The starting design is a 92-residue helical minibinder set against a cupin domain-containing protein from Streptomyces.

Target sequence: MRVNTPGEADVFTTATGAMTSLATPSRGTSEVSAWTVHMPAHSRGPLHSVDREQVWLPLSGTLTIEVDGEDRSVAPGQAAILPAGEPRQIRTGEEAAEVVVCMANHCLATVTATGEVRQVPWTE

Starting binder sequence: SKEALELLEKFEKLAEKNAKELEAEREKHPEVYEEMKEEFIKLRKKYAAKVKEQYEQSAEKGQEAIEEMRELIIQFKRQFGKILAKHLMNFF

In silico complex, binder last:
């Protein structure tokens, strides 16, 4: 049994928010990864996909998630199931959001507009 | 010791791998390349000094220094990931 406490090296800041790695392959998991996402108010990520199914569980704040041109709200107490390979865009409104994300170990992300494929450091 | 030397070599190989990975981004992302390179050079210098210090102390401190070298290598790898995330990524 292992308990991870995140430090400065486990926080990854991007243009659209901050991710804190908690449980990942390099942090001791063999099957499942989990991290947190902080999104500021009025934040908008790009349309992108991930080659693993993800579960997004807001702890605070409400997300708007666009899939196939259709918006859906996800509030605390709800969970969004984002299929592998399906492009999505994630946004916040007036409130910042704190989210737990879970996924199977190992992924690649694709930015839909450019086709650029990237490894995702906070999940490694 | 042999173990401490192997860790010093592991750090140098990782630093060179990271340098090559960063250089490969130059053509695709020229706007941010110079800033990423400057950040990486500072990071590499900082961690090289820390790893070298523990290497030099390994004869006196033994396994304590060796464990610190391992931790420094892990932290160096993660800090490089933070540079990439900051400049190259806008998703979650």

The binder's third helix lies along target residues E8 to T13. Its tail, M89 to F92, rests on a largely nonpolar surface that includes the target's M19, V37, P46, W56 and W122. To one side, binder residues E25, in the first helix, and H29, in the following loop, meet the target's E116 and R118. All structures and effects of sequence changes here come from computation, not measurement.

In step 1, A85→K is predicted to leave the binder's hold on the target far looser. The alanine, in the third helix, sits against the target's F12, whereas the lysine variant cannot be placed reliably. A long, charged side chain probably fits poorly against this aromatic ring.

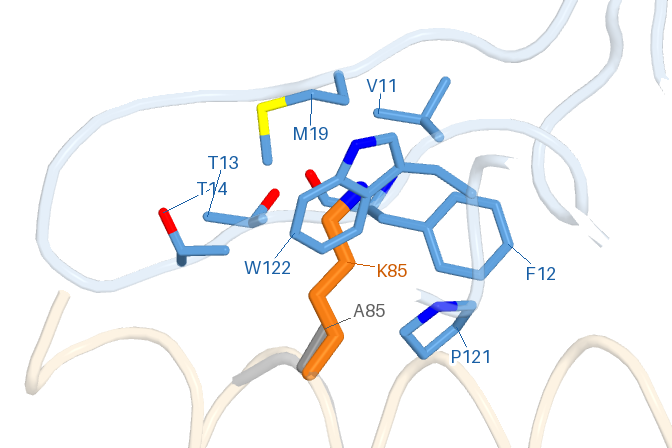
A85→K laid onto the earlier pose near target F12, P121 and W122, with the old side chain gray, the new one orange and target residues blue. The close-ups each come from a single predicted structure, whose polar contacts are dashed; a bond that most other predictions lack is treated as absent in the text.

After E25→R in step 2, the binder is expected to lose affinity relative to the start. Glutamate forms a salt bridge with the target's R118 while lying near the like-charged E116. Arginine reverses this, pairing with E116 and approaching R118. The two bridges are apparently not interchangeable.

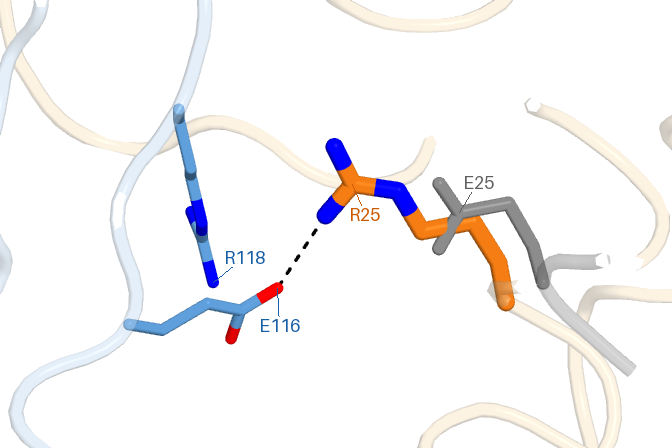
E25→R beside target E116 and R118.

If the starting design takes K86→L, as in step 3, it is predicted to bind much less strongly. This third-helix lysine shares a backbone-to-backbone hydrogen bond with the target's T13, and no dependable pose emerges with leucine. Since leucine has the same backbone groups, that contact does not explain the loss.

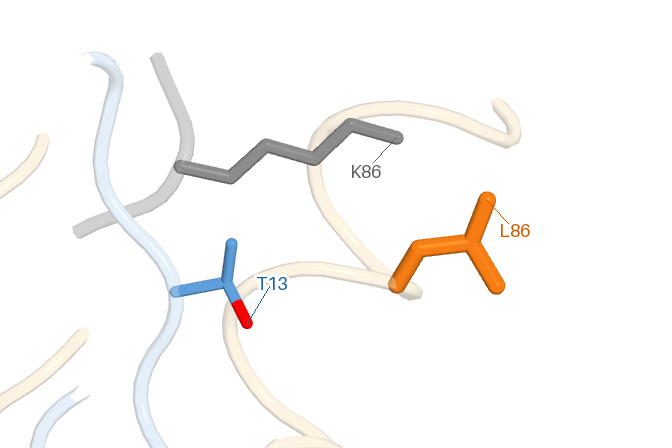
K86→L laid onto the earlier pose beside target T13.

For step 4, N90→D in the tail, the prediction is essentially unaltered binding. Aspartate still touches the target's P46, though a backbone hydrogen bond to T16 disappears. Neither that bond nor the new charge seems to matter much, and asparagine stays.

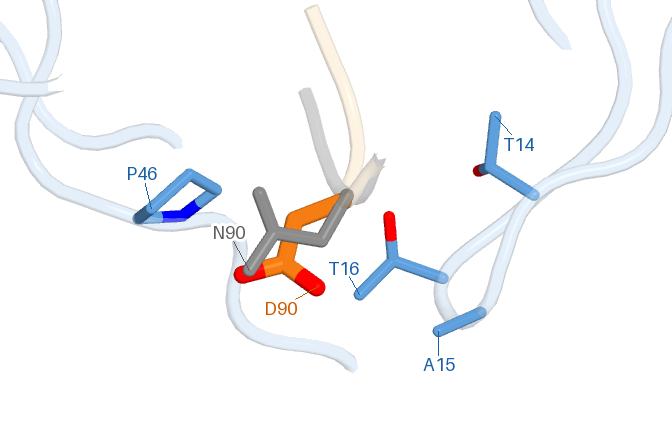
N90→D near target T14, A15, T16 and P46.

Step 5, R78→I in the third helix, makes predicted binding weaker. Arginine forms a salt bridge with the target's D10, hydrogen-bonds to the backbone of S26 and lies against R27. Isoleucine only grazes the target, and the binder's Q79 and K82 also lose polar links to target E8. The likely cost is a side chain that cannot donate hydrogen bonds.

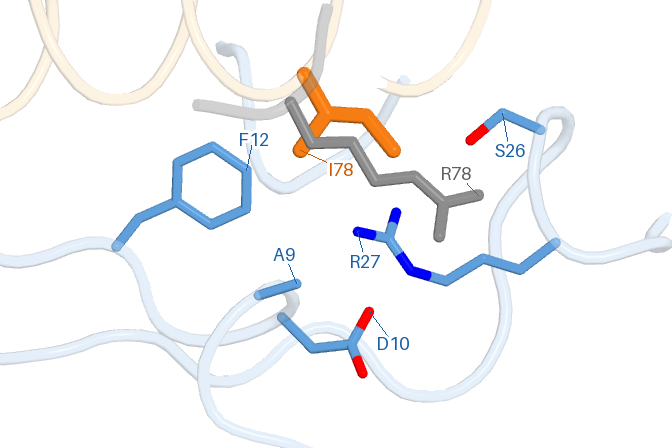
R78→I among target A9, D10, F12, S26 and R27.

In step 6, G81→H leaves the modelled hold far looser than at the start. Glycine, in the third helix, just brushes the target's F12 and P121, while histidine presses on P121. Added contact need not help: the ring may take up room that the helix needs to sit close.

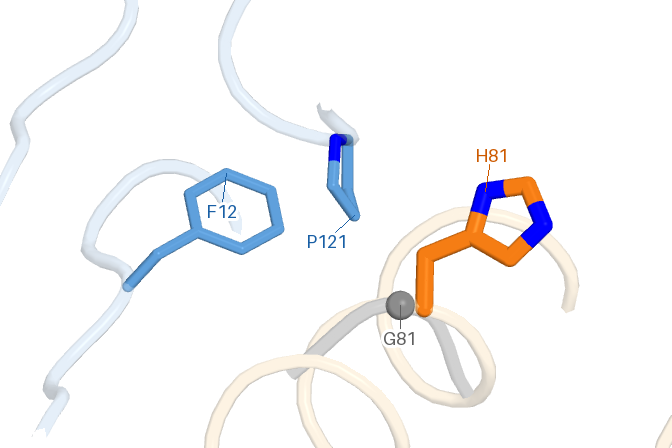
G81→H beside target F12 and P121.

After R78→E in step 7, the binder shows a large computed loss in affinity. With the arginine that paired with target D10 replaced, the complex has no trustworthy pose. Glutamate would put one negative charge near another, so repulsion is a plausible cause. The start remains the best design so far.

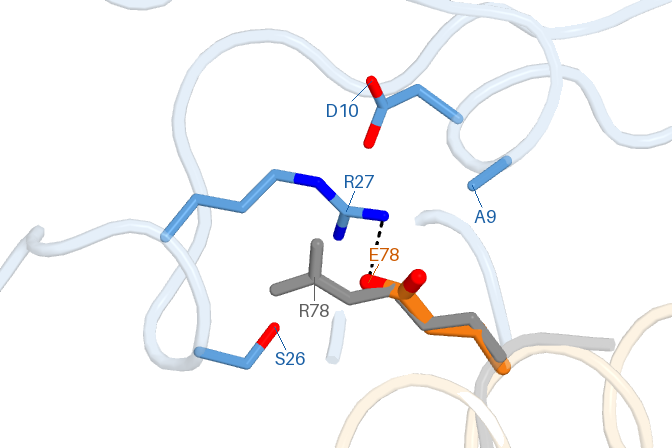
R78→E near target A9, D10, S26 and R27.

With K82→Q in step 8, the binder is expected to bind more strongly. Like lysine, this third-helix glutamine hydrogen-bonds to the backbone of target E8 and V11 and rests on A9 and F12, though the salt bridge to E8 is gone. The binder's Q75 and Q79 settle onto A9, while Q79 loses its bond to E8 and A85 its contact with F12. Bonding to the target's backbone seems to count for more here than charge pairing. This becomes the best design so far.

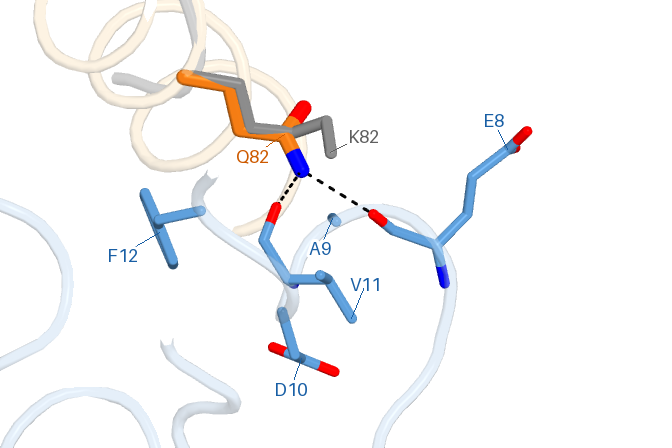
K82→Q along target residues E8 to F12.

For step 9, Q75→E on that new background, the prediction is impaired binding. Glutamine, in the third helix, lies against the target's A9, but glutamate keeps no lasting contact. The acidic E8 and D10 that flank A9 may disfavor another negative charge.

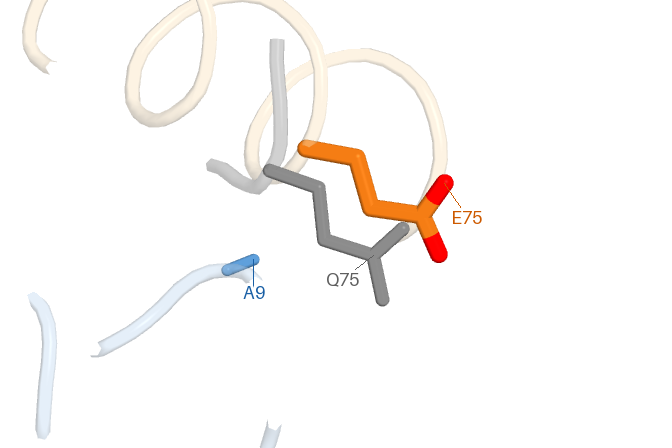
Q75→E beside target A9.

Step 10, E25→W, makes computed binding weaker than in the best design so far. Tryptophan lies against the target's R118 in place of the salt bridge. The pose shifts, and bridges from binder K28 to target E116 and from binder E71 to target R27 break. An aromatic ring can pair well with arginine, but here it seems a poor substitute for an opposite charge.

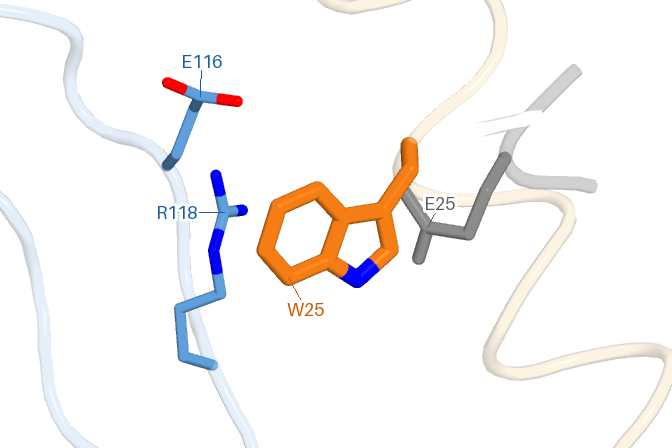
E25→W beside target E116 and R118.

In step 11, R78→N leaves the predicted hold tighter. In the best design so far, arginine reaches the target's D10, S21, T24, S26 and E124, but sits close to the positive R27. Asparagine keeps the contact with A9 and F12 and hydrogen-bonds to D10 and the backbone of A9. The binder's I74 now meets target S26 and R27, and its K77 bonds to S26. The shorter, neutral side chain plausibly satisfies D10 without repelling R27. The change is carried forward with K82→Q.

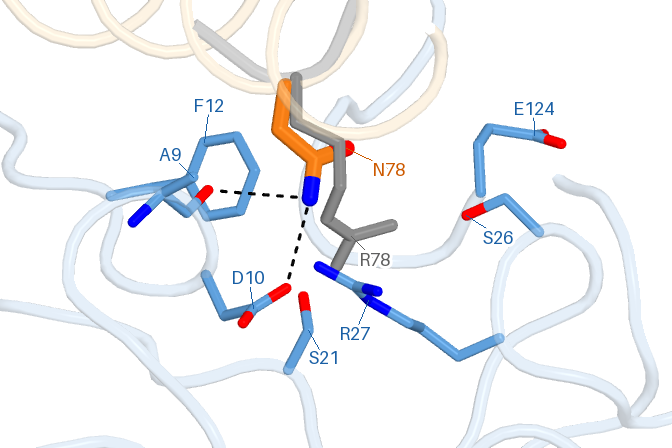
R78→N among target A9, D10, F12, S26 and R27.

After N78→G in step 12, the binder is expected to lose affinity relative to that design. Glycine scarcely reaches the target's A9 and F12 and makes neither of asparagine's hydrogen bonds, and the bond from binder K77 to target S26 goes too. This suggests that asparagine contributes something beyond the removal of arginine, and it stays.

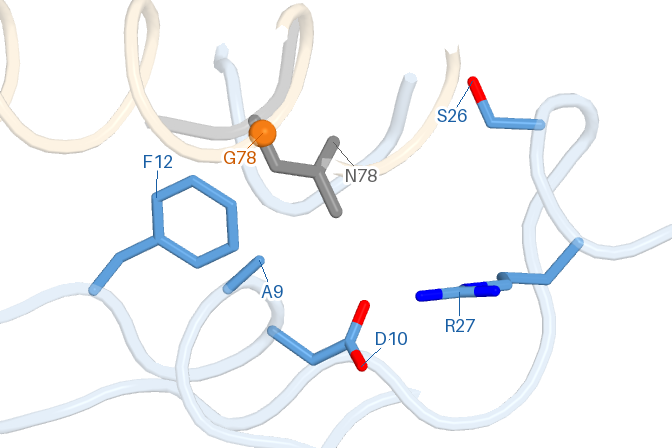
N78→G near target A9, D10 and F12.

If the tail takes F92→W, as in step 13, the binder is predicted to bind about as strongly. Phenylalanine nestles against the target's T16, M19, V37, M39 and W56. Tryptophan keeps these, adds G45, H48 and I90, and makes backbone hydrogen bonds to W35 and W122. The site has room for the larger ring, but the extra contacts bring no clear benefit, and phenylalanine is kept.

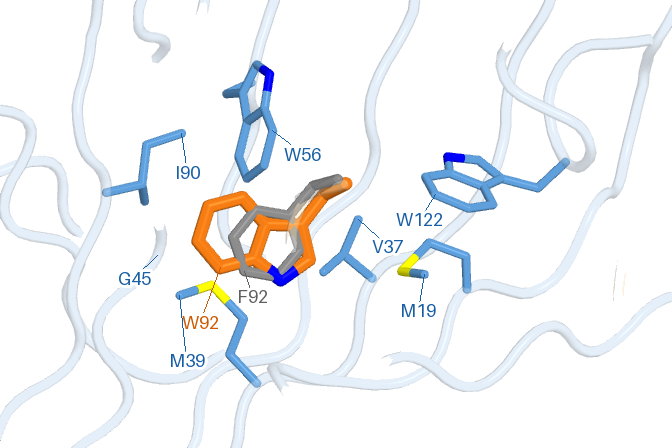
F92→W among target M19, V37, M39, W56, I90 and W122.

For step 14, E25→P, the computed outcome is impaired binding. Proline gives up the salt bridge to target R118 and finds no steady partner, and the binder's H29 loses its hydrogen bonds to E116 and R118. The missing bridge is again a likely cause, and proline may also distort the first helix.

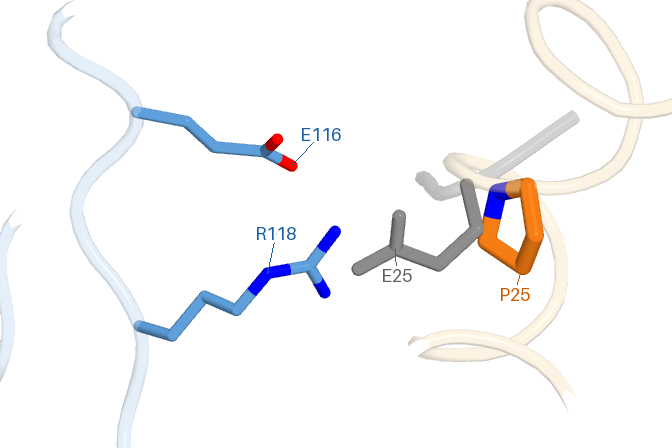
E25→P beside target E116 and R118.

Step 15, F92→G, makes little difference to predicted binding. Glycine only skims the nonpolar site that phenylalanine occupied, and the binder's M89 and F91 lose some contacts, while its K28 regains a salt bridge to target E116. The contacts do not explain why losing a whole ring costs so little. The change is not kept.

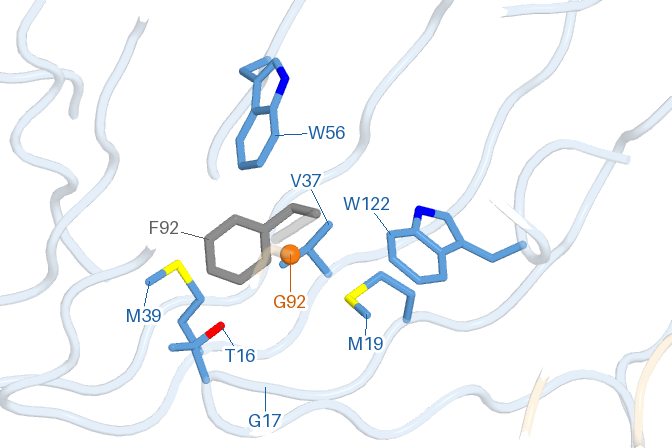
F92→G among target T16, M19, V37, M39 and W56.

In step 16, N90→M leaves the modelled hold about as it was. Asparagine meets the target's T16 and P46, whereas methionine lies against R118, P121 and W122, with a backbone hydrogen bond to T14. The binder's F91 gains contact with target T16, M19 and V37, and its K86 and M89 lose their backbone bonds to T13 and A15. The tail seems able to trade one arrangement for another, and the best design so far is unchanged.

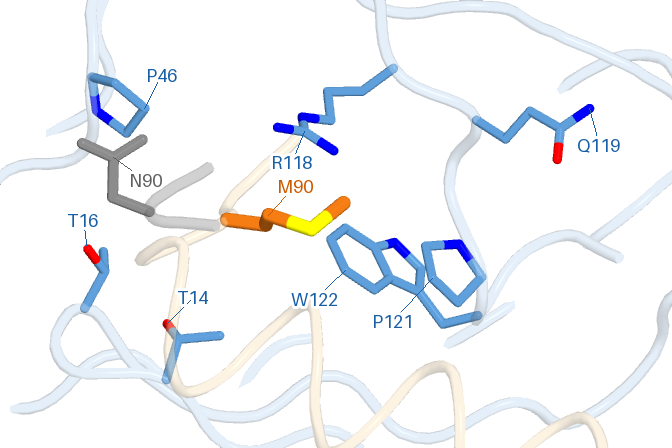
N90→M near target T14, T16, P46, R118, P121 and W122.

After G81→V in step 17, the binder shows a large predicted loss in affinity. Glycine sits lightly over the target's F12 and P121, and with valine no credible placement is found. As with histidine, crowding is the likely reason, even though valine's nonpolar chemistry matches these neighbors.

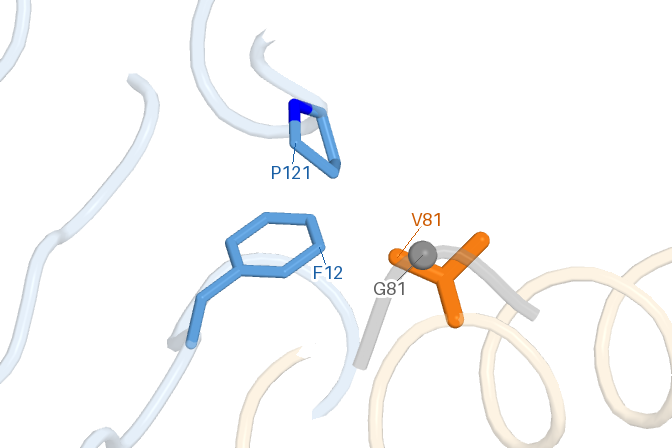
G81→V beside target F12 and P121.

The best design overall is that of step 11, which carries K82→Q and R78→N and is predicted to bind far better than the start, with a confidently modelled interface.

Final binder sequence: SKEALELLEKFEKLAEKNAKELEAEREKHPEVYEEMKEEFIKLRKKYAAKVKEQYEQSAEKGQEAIEEMRELIIQFKNQFGQILAKHLMNFF

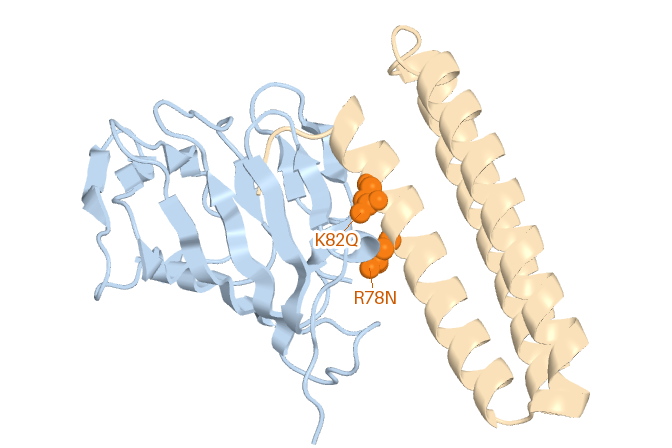
The whole final complex, with the target pale blue, the binder pale orange and the changed side chains, N78 and Q82, as orange spheres.

Against this target, the predictions favor a close-fitting third helix that offers neutral amides to target residues E8 to F12. On the binder, that means asparagine at 78 for D10 and the A9 backbone, glutamine at 82 for the backbone of E8, A9 and V11, and glutamine at 75 against A9. They also favor glycine at binder position 81 and alanine at 85, where space seems tight, lysine over leucine at 86, and glutamate at 25 to pair with the target's R118.

The binder's tail covers the nonpolar surface through M89 and F91, whose importance is untested, while positions 90 and 92 accept quite different side chains with little predicted effect. The choices to avoid are bulk at 81, lysine at 85, glutamate at 75 or 78, a side chain at 78 that cannot hydrogen-bond to D10, and loss of the salt bridge from position 25 to R118.